# Designing a minibinder against a DUF433 domain-containing protein

Our target was a DUF433 domain-containing protein from an Anaerolineae bacterium.

Target sequence: MADSPVTEVIPIITDQDGRMRVSGTRVLLDLIVHAYHQGETPEHIVQMYPTLTLDKVYLAIGYYLRHRDAVDTYIQQMQGEAAQLQAQLESDYPPKLTQSDLRARLQSRQNDTE

Starting binder: MIDEEIRKIIRKYFSFKFKNYGIDAEELIDQFLKHLDIKSEDERLDALEEILEKHGFIPEDDIPVLQDFVNAFEILRRLKKESQ

Nothing here was measured in a lab: every structure and every outcome is a computed prediction.

## 1. Positions 63, 71 and 82

We began with threonine in place of the binder's Ile63, glutamine in place of Asn71 and arginine in place of Glu82. Computed binding stayed about level, so the starting design remained the best so far. The smaller threonine lost the target's Leu102, while the longer glutamine reached its Glu90. The arginine kept a hydrogen bond to the target's Tyr93 but no longer lay against it.

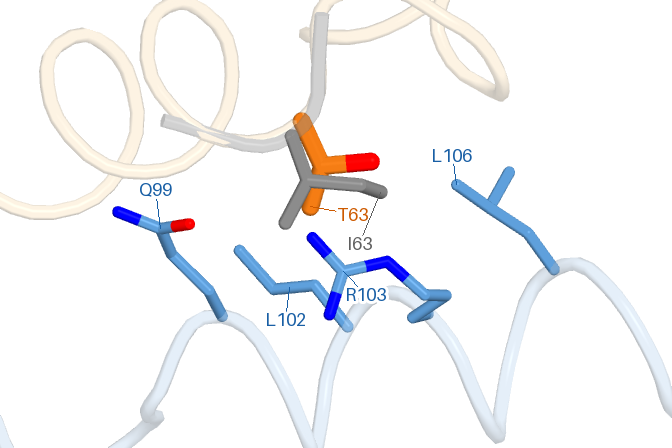
Threonine in place of Ile63 near the target's Gln99, Leu102, Arg103 and Leu106, with the old side chain gray, the new one orange and the target's residues blue. Here and below, any dashes link polar atoms that lie close in one sampled model; the description keeps to bonds found in a majority of the models.

## 2. Positions 42, 45 and 74

With serine in place of Asp42, alanine in place of Leu45 and arginine in place of Glu74, computed binding hardly moved. The serine gave up a salt bridge to the target's Arg105, and the alanine lost its Leu97. Meanwhile, the arginine hydrogen-bonded to the target's backbone at Tyr93 and Pro94, so gains and losses may have cancelled.

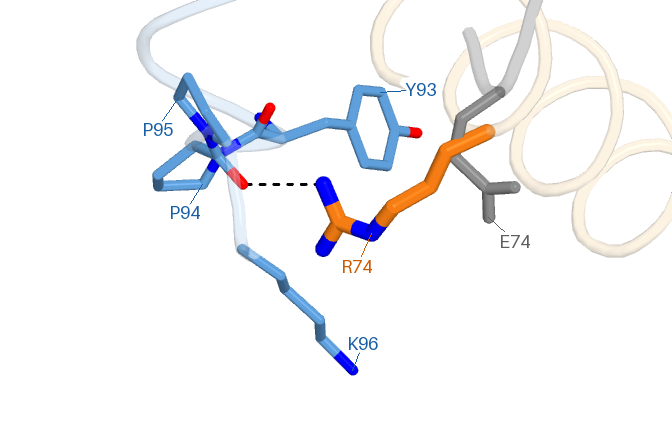
Arginine in place of Glu74, beside the target's Tyr93, Pro94, Pro95 and Lys96.

## 3. Position 66

Tyrosine in place of Leu66 left computed binding much as it was. The larger side chain still met the target's Leu102, reached its Leu106 and hydrogen-bonded to its Arg105. So there was room for a ring, but the extra contacts brought no predicted benefit.

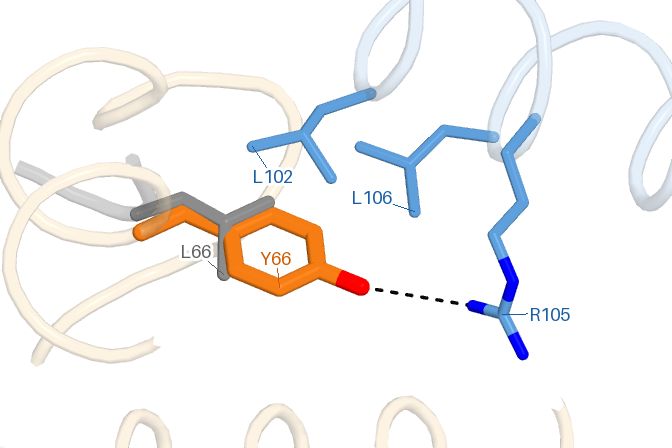
Tyrosine in place of Leu66, with the target's Leu102, Arg105 and Leu106.

## 4. Positions 12, 19 and 64

Next came isoleucine in place of Lys12, leucine in place of Lys19 and aspartate in place of Pro64. Computed binding was essentially unchanged. Where the lysine had only grazed the target, the leucine settled against its Leu31 and His34. On the other hand, the isoleucine could not keep the salt bridge to the target's Glu81, and the aspartate all but lost its Gln99.

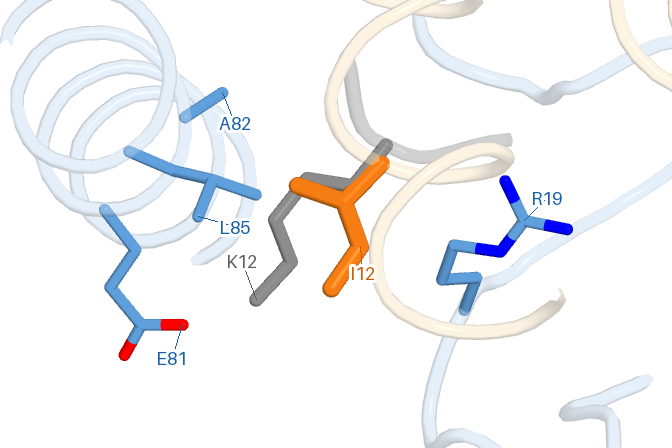
Isoleucine in place of Lys12, near the target's Arg19, Glu81, Ala82 and Leu85.

## 5. Position 42

Computed binding went down with tyrosine in place of Asp42. The aspartate had held the target's Arg105 through a salt bridge and a backbone hydrogen bond, whereas the bulky, neutral ring only brushed it. Losing that pairing plausibly mattered, although the binder's distant Phe16 also lost some packing.

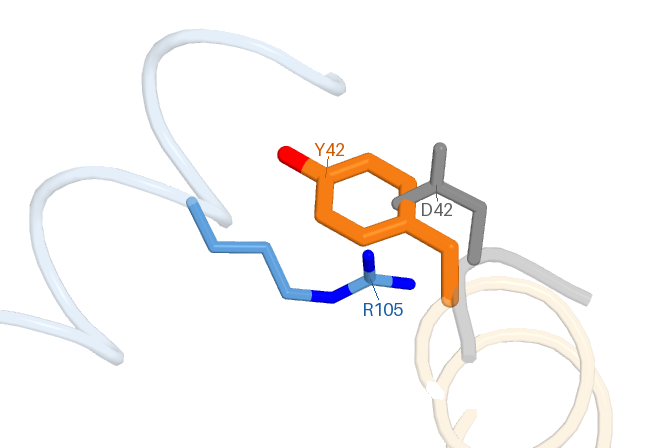
Tyrosine in place of Asp42, beside the target's Arg105.

## 6. Positions 12, 16 and 67

This variant had isoleucine in place of Lys12, glutamate in place of Phe16 and histidine in place of Gln67, and computed binding held steady. The phenylalanine had lain along the target helix from Gln79 to Gln86, but the glutamate touched only Ala82. The salt bridge to the target's Glu81 went again. The histidine kept a hydrogen bond to the target's Leu97 backbone, lost the one to Gln99 and picked up Thr98. The contacts don't explain why these losses were tolerated.

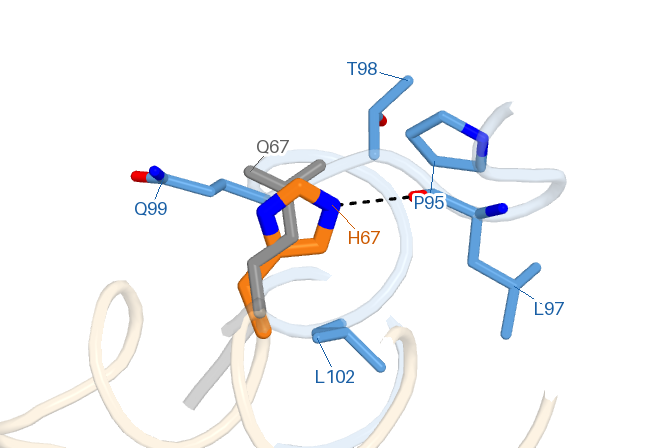
Histidine in place of Gln67, with the target's Pro95, Leu97, Thr98, Gln99 and Leu102.

## 7. Positions 42, 60 and 75

Glutamine in place of Asp42, asparagine in place of Glu60 and glycine in place of Ile75 sent computed binding sharply down. The binder could no longer be placed reliably, so we have only the old contacts to go on. The variant removed a charge facing the target's Arg105, altered a residue touching its Leu106, and deleted a side chain nestled against its Leu89 and Tyr93. Glycine also tends to destabilize helices, but no single mutation can be blamed.

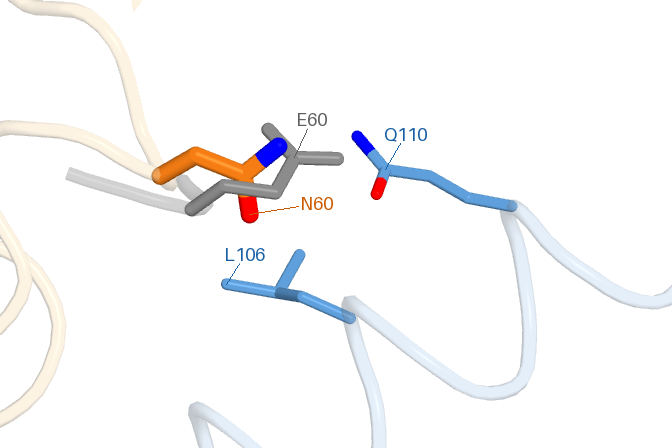
Asparagine in place of Glu60, with the target's Leu106 and Gln110.

## 8. Position 75

Valine in place of Ile75 made little difference to computed binding. It lost the target's Glu90 but still rested against Leu89 and Tyr93. A slightly smaller hydrophobic side chain apparently served this patch just as well.

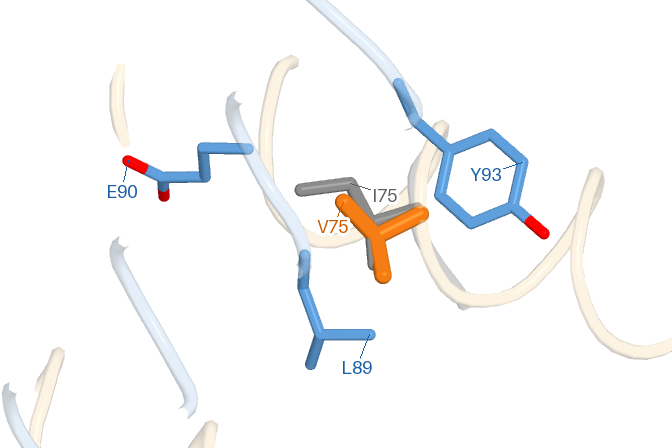
Valine in place of Ile75, near the target's Leu89, Glu90 and Tyr93.

## 9. Positions 46, 49 and 67

When we had alanine in place of Asp46, phenylalanine in place of Glu49 and arginine in place of Gln67, computed binding went down. Both acids had formed salt bridges with the target's Arg105 and Arg109. The alanine made no lasting contact, and the phenylalanine only leaned on the target's Leu106 and Arg109. Lost charge pairing is a likely cause, though the new arginine also let go of the target's Gln99.

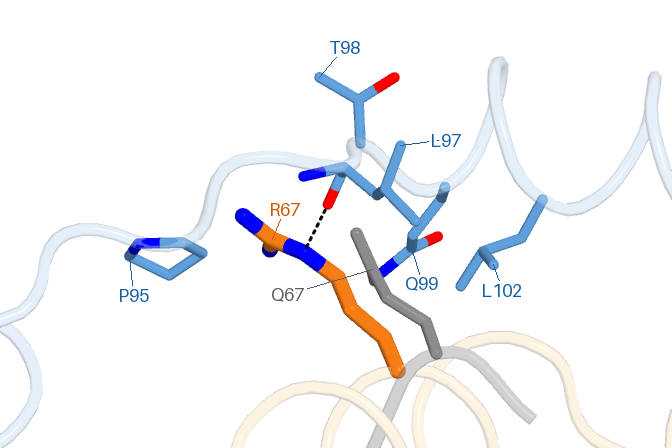
Arginine in place of Gln67, with the target's Pro95, Leu97, Thr98, Gln99 and Leu102.

## 10. Position 67

With phenylalanine in place of Gln67, computed binding stayed about the same, and the starting design was still the best so far. The hydrogen bonds to the target's Leu97 and Gln99 disappeared, but the ring spread over its Pro95, Thr98, Gln99 and Leu102. Broader packing may have made up for them.

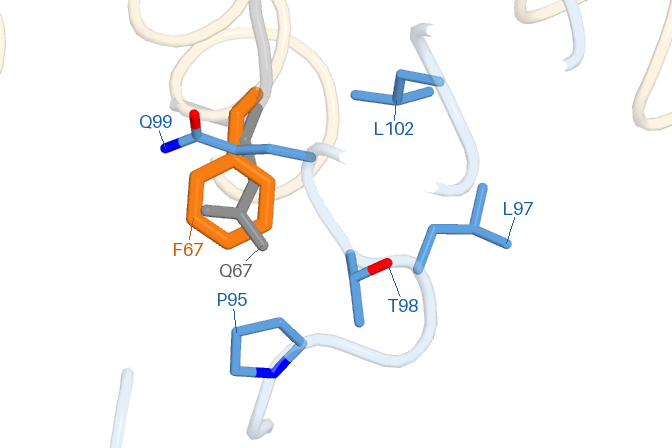
Phenylalanine in place of Gln67, with the target's Pro95, Leu97, Thr98, Gln99 and Leu102.

## 11. Positions 19, 45 and 49

Then came leucine in place of Lys19, valine in place of Leu45 and aspartate in place of Glu49. Computed binding went up, and all three mutations were carried forward in the new best design so far. Leu19 lay against the target's Asp30, Leu31 and His34, and nearby the binder's Gly22 gained a backbone hydrogen bond to the target's Tyr49. The valine lost the target's Leu97, which the binder's Glu41 now touched, and the aspartate preserved the salt bridges. It is tempting to credit Leu19, but it had also been present in variant 4, which showed no gain.

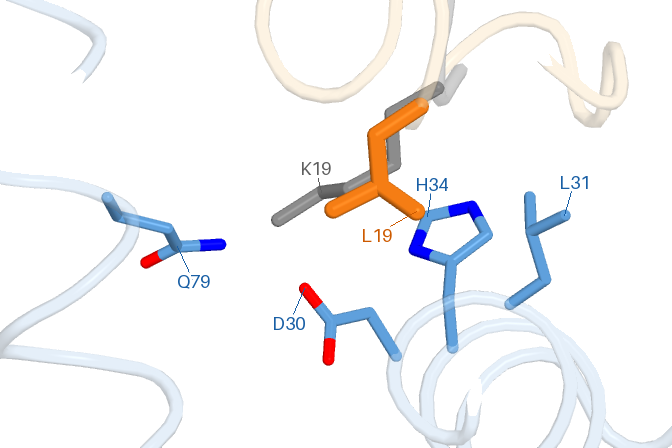
Leucine in place of Lys19, near the target's Asp30, Leu31, His34 and Gln79.

## 12. Position 22

Computed binding went down steeply with asparagine in place of Gly22. The backbone hydrogen bond to the target's Tyr49 vanished, the asparagine met its Met48 instead, and contacts shifted along the binder's first helix. Glycine allows backbone shapes that other residues resist, and this loop may have needed that freedom.

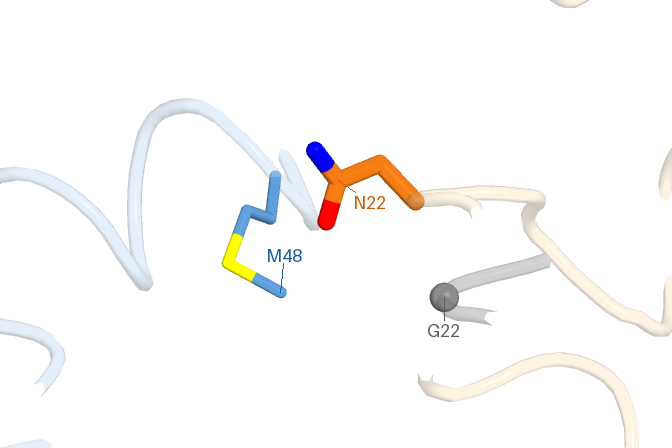
Asparagine in place of Gly22 near the target's Met48, with the old binder laid onto the new pose.

## 13. Position 26

Asparagine in place of Glu26 brought computed binding down. The glutamate had formed salt bridges with the target's Arg21 and Arg26. The neutral asparagine hydrogen-bonded to the backbone of that Arg26, apparently a poor substitute for a negative charge among arginines.

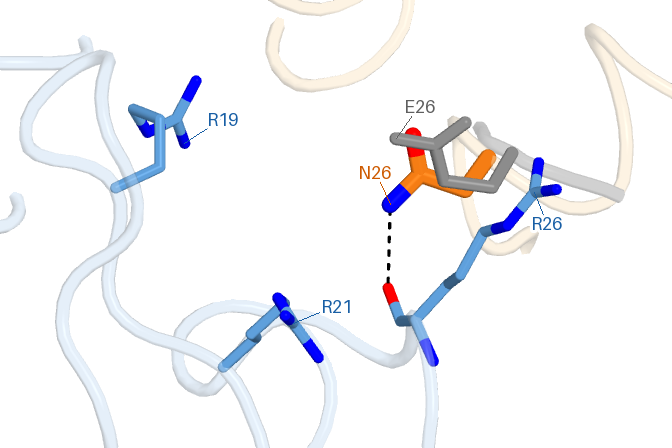
Asparagine in place of Glu26, with the target's Arg19, Arg21 and Arg26.

## 14. Position 17

With glutamate in place of Lys17, computed binding went far down, and no trustworthy placement of the binder emerged. The lysine had paired with the target's Glu90. Reversing the charge would set acid against acid, so repulsion is the natural inference.

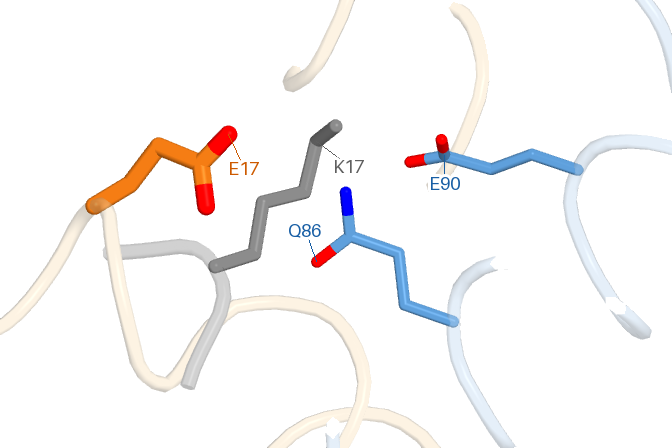
Glutamate in place of Lys17 near the target's Gln86 and Glu90, with the variant laid onto the earlier design's pose.

## 15. Positions 41, 45 and 63

Here we had lysine in place of Glu41, methionine in place of Val45 and leucine in place of Ile63, and computed binding went down. The lysine lost the target's Leu97, while the methionine simply kept touching its Arg105. The leucine lost the target's Gln99, and the binder's Gln67 dropped its hydrogen bond to that residue too. We cannot separate these effects.

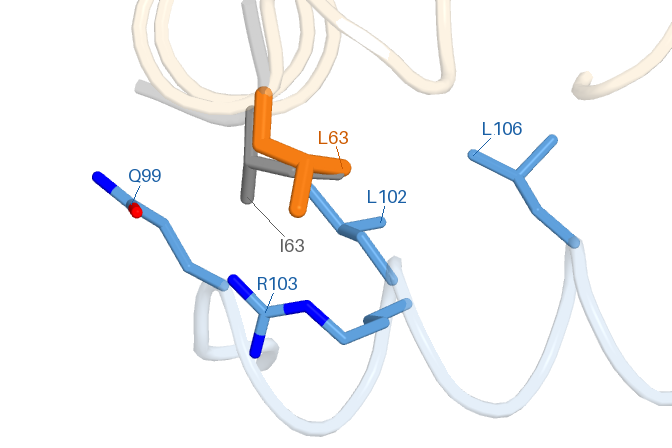
Leucine in place of Ile63, with the target's Gln99, Leu102, Arg103 and Leu106.

## 16. Position 49

Glutamate in place of Asp49 restored the original residue, and computed binding went up substantially. This became the best design so far, retaining Leu19 and Val45. Either acid bridged to the target's Arg105 and Arg109, and the only added contact joined the binder's Val70 to the target's Leu97. Glutamate's longer reach or greater comfort in a helix may have helped, but the contacts don't explain so large a gain.

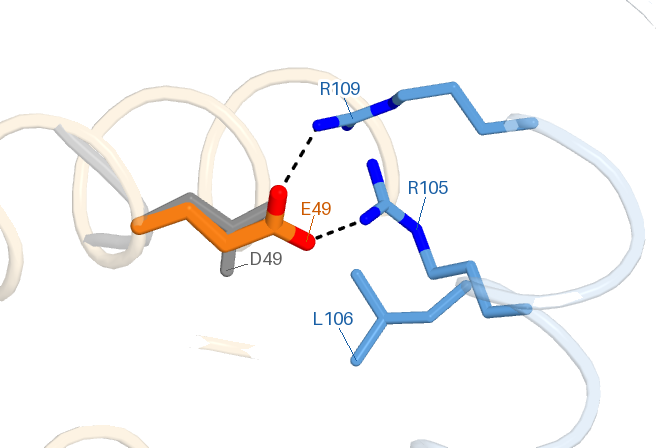
Glutamate in place of Asp49, near the target's Arg105, Leu106 and Arg109.

## 17. Position 67

Histidine in place of Gln67, this time alone, took computed binding a long way down. It again touched the target's Thr98 and lost the hydrogen bond to Gln99. Yet variants 6 and 10 had given up that bond without a predicted cost, so the effect seems to have depended on the rest of the binder.

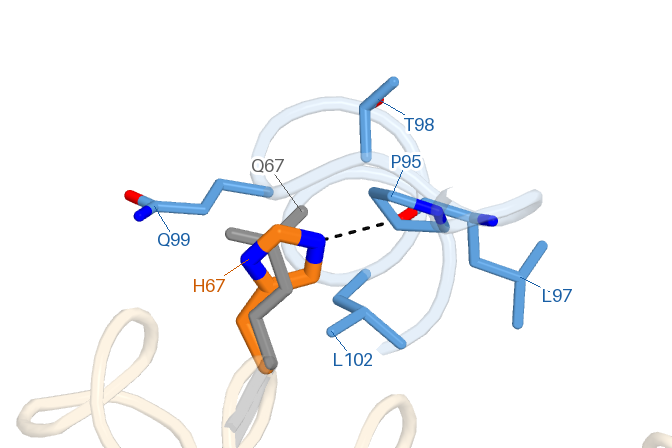
Histidine in place of Gln67, among the target's Pro95, Leu97, Thr98, Gln99 and Leu102.

## 18. Positions 22, 41 and 71

With asparagine in place of Gly22, glutamine in place of Glu41 and glutamine in place of Asn71, computed binding went down heavily. The glutamines kept the old contacts with the target's Leu97 and Pro95. The asparagine again traded the hydrogen bond to the target's Tyr49 for contact with its Met48, and the binder's Leu19 and Asn20 lost some packing. Given variant 12, position 22 is the main suspect.

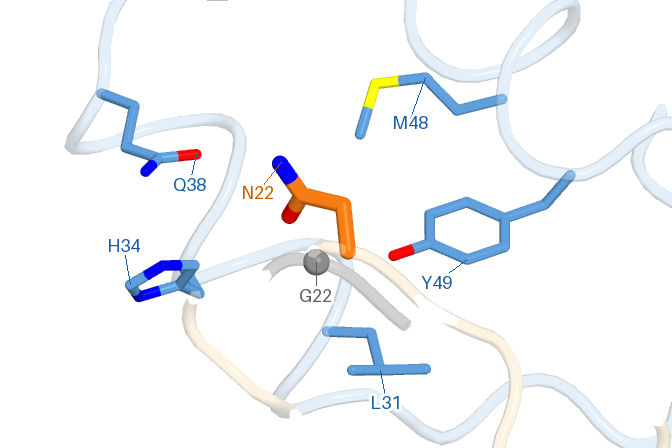
Asparagine in place of Gly22, with the target's Leu31, His34, Gln38, Met48 and Tyr49.

## 19. Position 42

Serine in place of Asp42 drove computed binding far down. It hydrogen-bonded to the target's Arg105 but could not form the salt bridge, and the binder's Leu19, Asn20 and Glu26 lost contacts too. The charge probably mattered here. Variant 2 had tolerated the same serine, perhaps because its other mutations compensated.

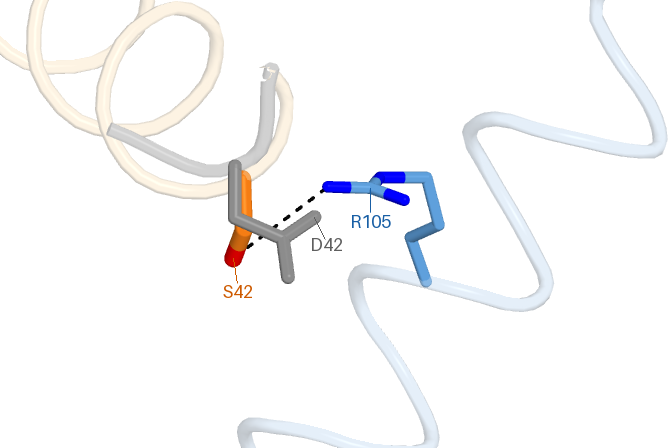
Serine in place of Asp42, beside the target's Arg105.

## The best design overall

Variant 16 finished on top, with a confidently modelled interface and computed binding far above the start. It differed from the starting design only by leucine in place of Lys19 and valine in place of Leu45, neither of which was tried alone.

Final binder: MIDEEIRKIIRKYFSFKFLNYGIDAEELIDQFLKHLDIKSEDERVDALEEILEKHGFIPEDDIPVLQDFVNAFEILRRLKKESQ

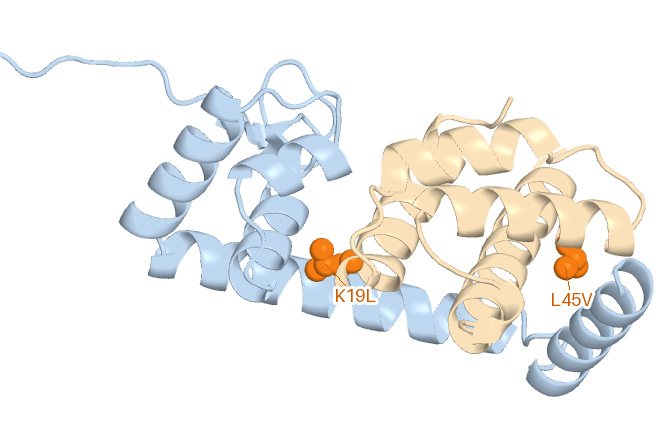
The whole final complex, with the target pale blue, the binder pale orange and the side chains that differ from the start as orange spheres.

## What this target wants from a binder

So what did the predictions favor? First, matching charges. They favored acids at binder positions 42, 46 and 49, facing the target's Arg105 and Arg109, with glutamate preferred to aspartate at 49 and position 46 never tested alone. They also favored an acid at 26, among the target's arginines, and lysine at 17, opposite its Glu90.

Second, they favored modest hydrophobic side chains: the binder's Leu19 against the target's Leu31 and His34, together with Val45 beside its Arg105. Isoleucine or valine at binder position 75 suited the target's Leu89 and Tyr93, and the binder's Ile63, Leu66 and Val70 covered the target's Leu102. Larger rings at 66 or 67 brought no predicted gain.

Finally, they favored keeping the binder's Gly22 and Gln67, whose hydrogen bonds reached the target's Tyr49, Leu97 and Gln99. The predictions argued against asparagine at 22, histidine at 67, neutral residues at 26 or 42, and an acid at 17. They also argued against assuming that a mutation tolerated in one design would be harmless in the next.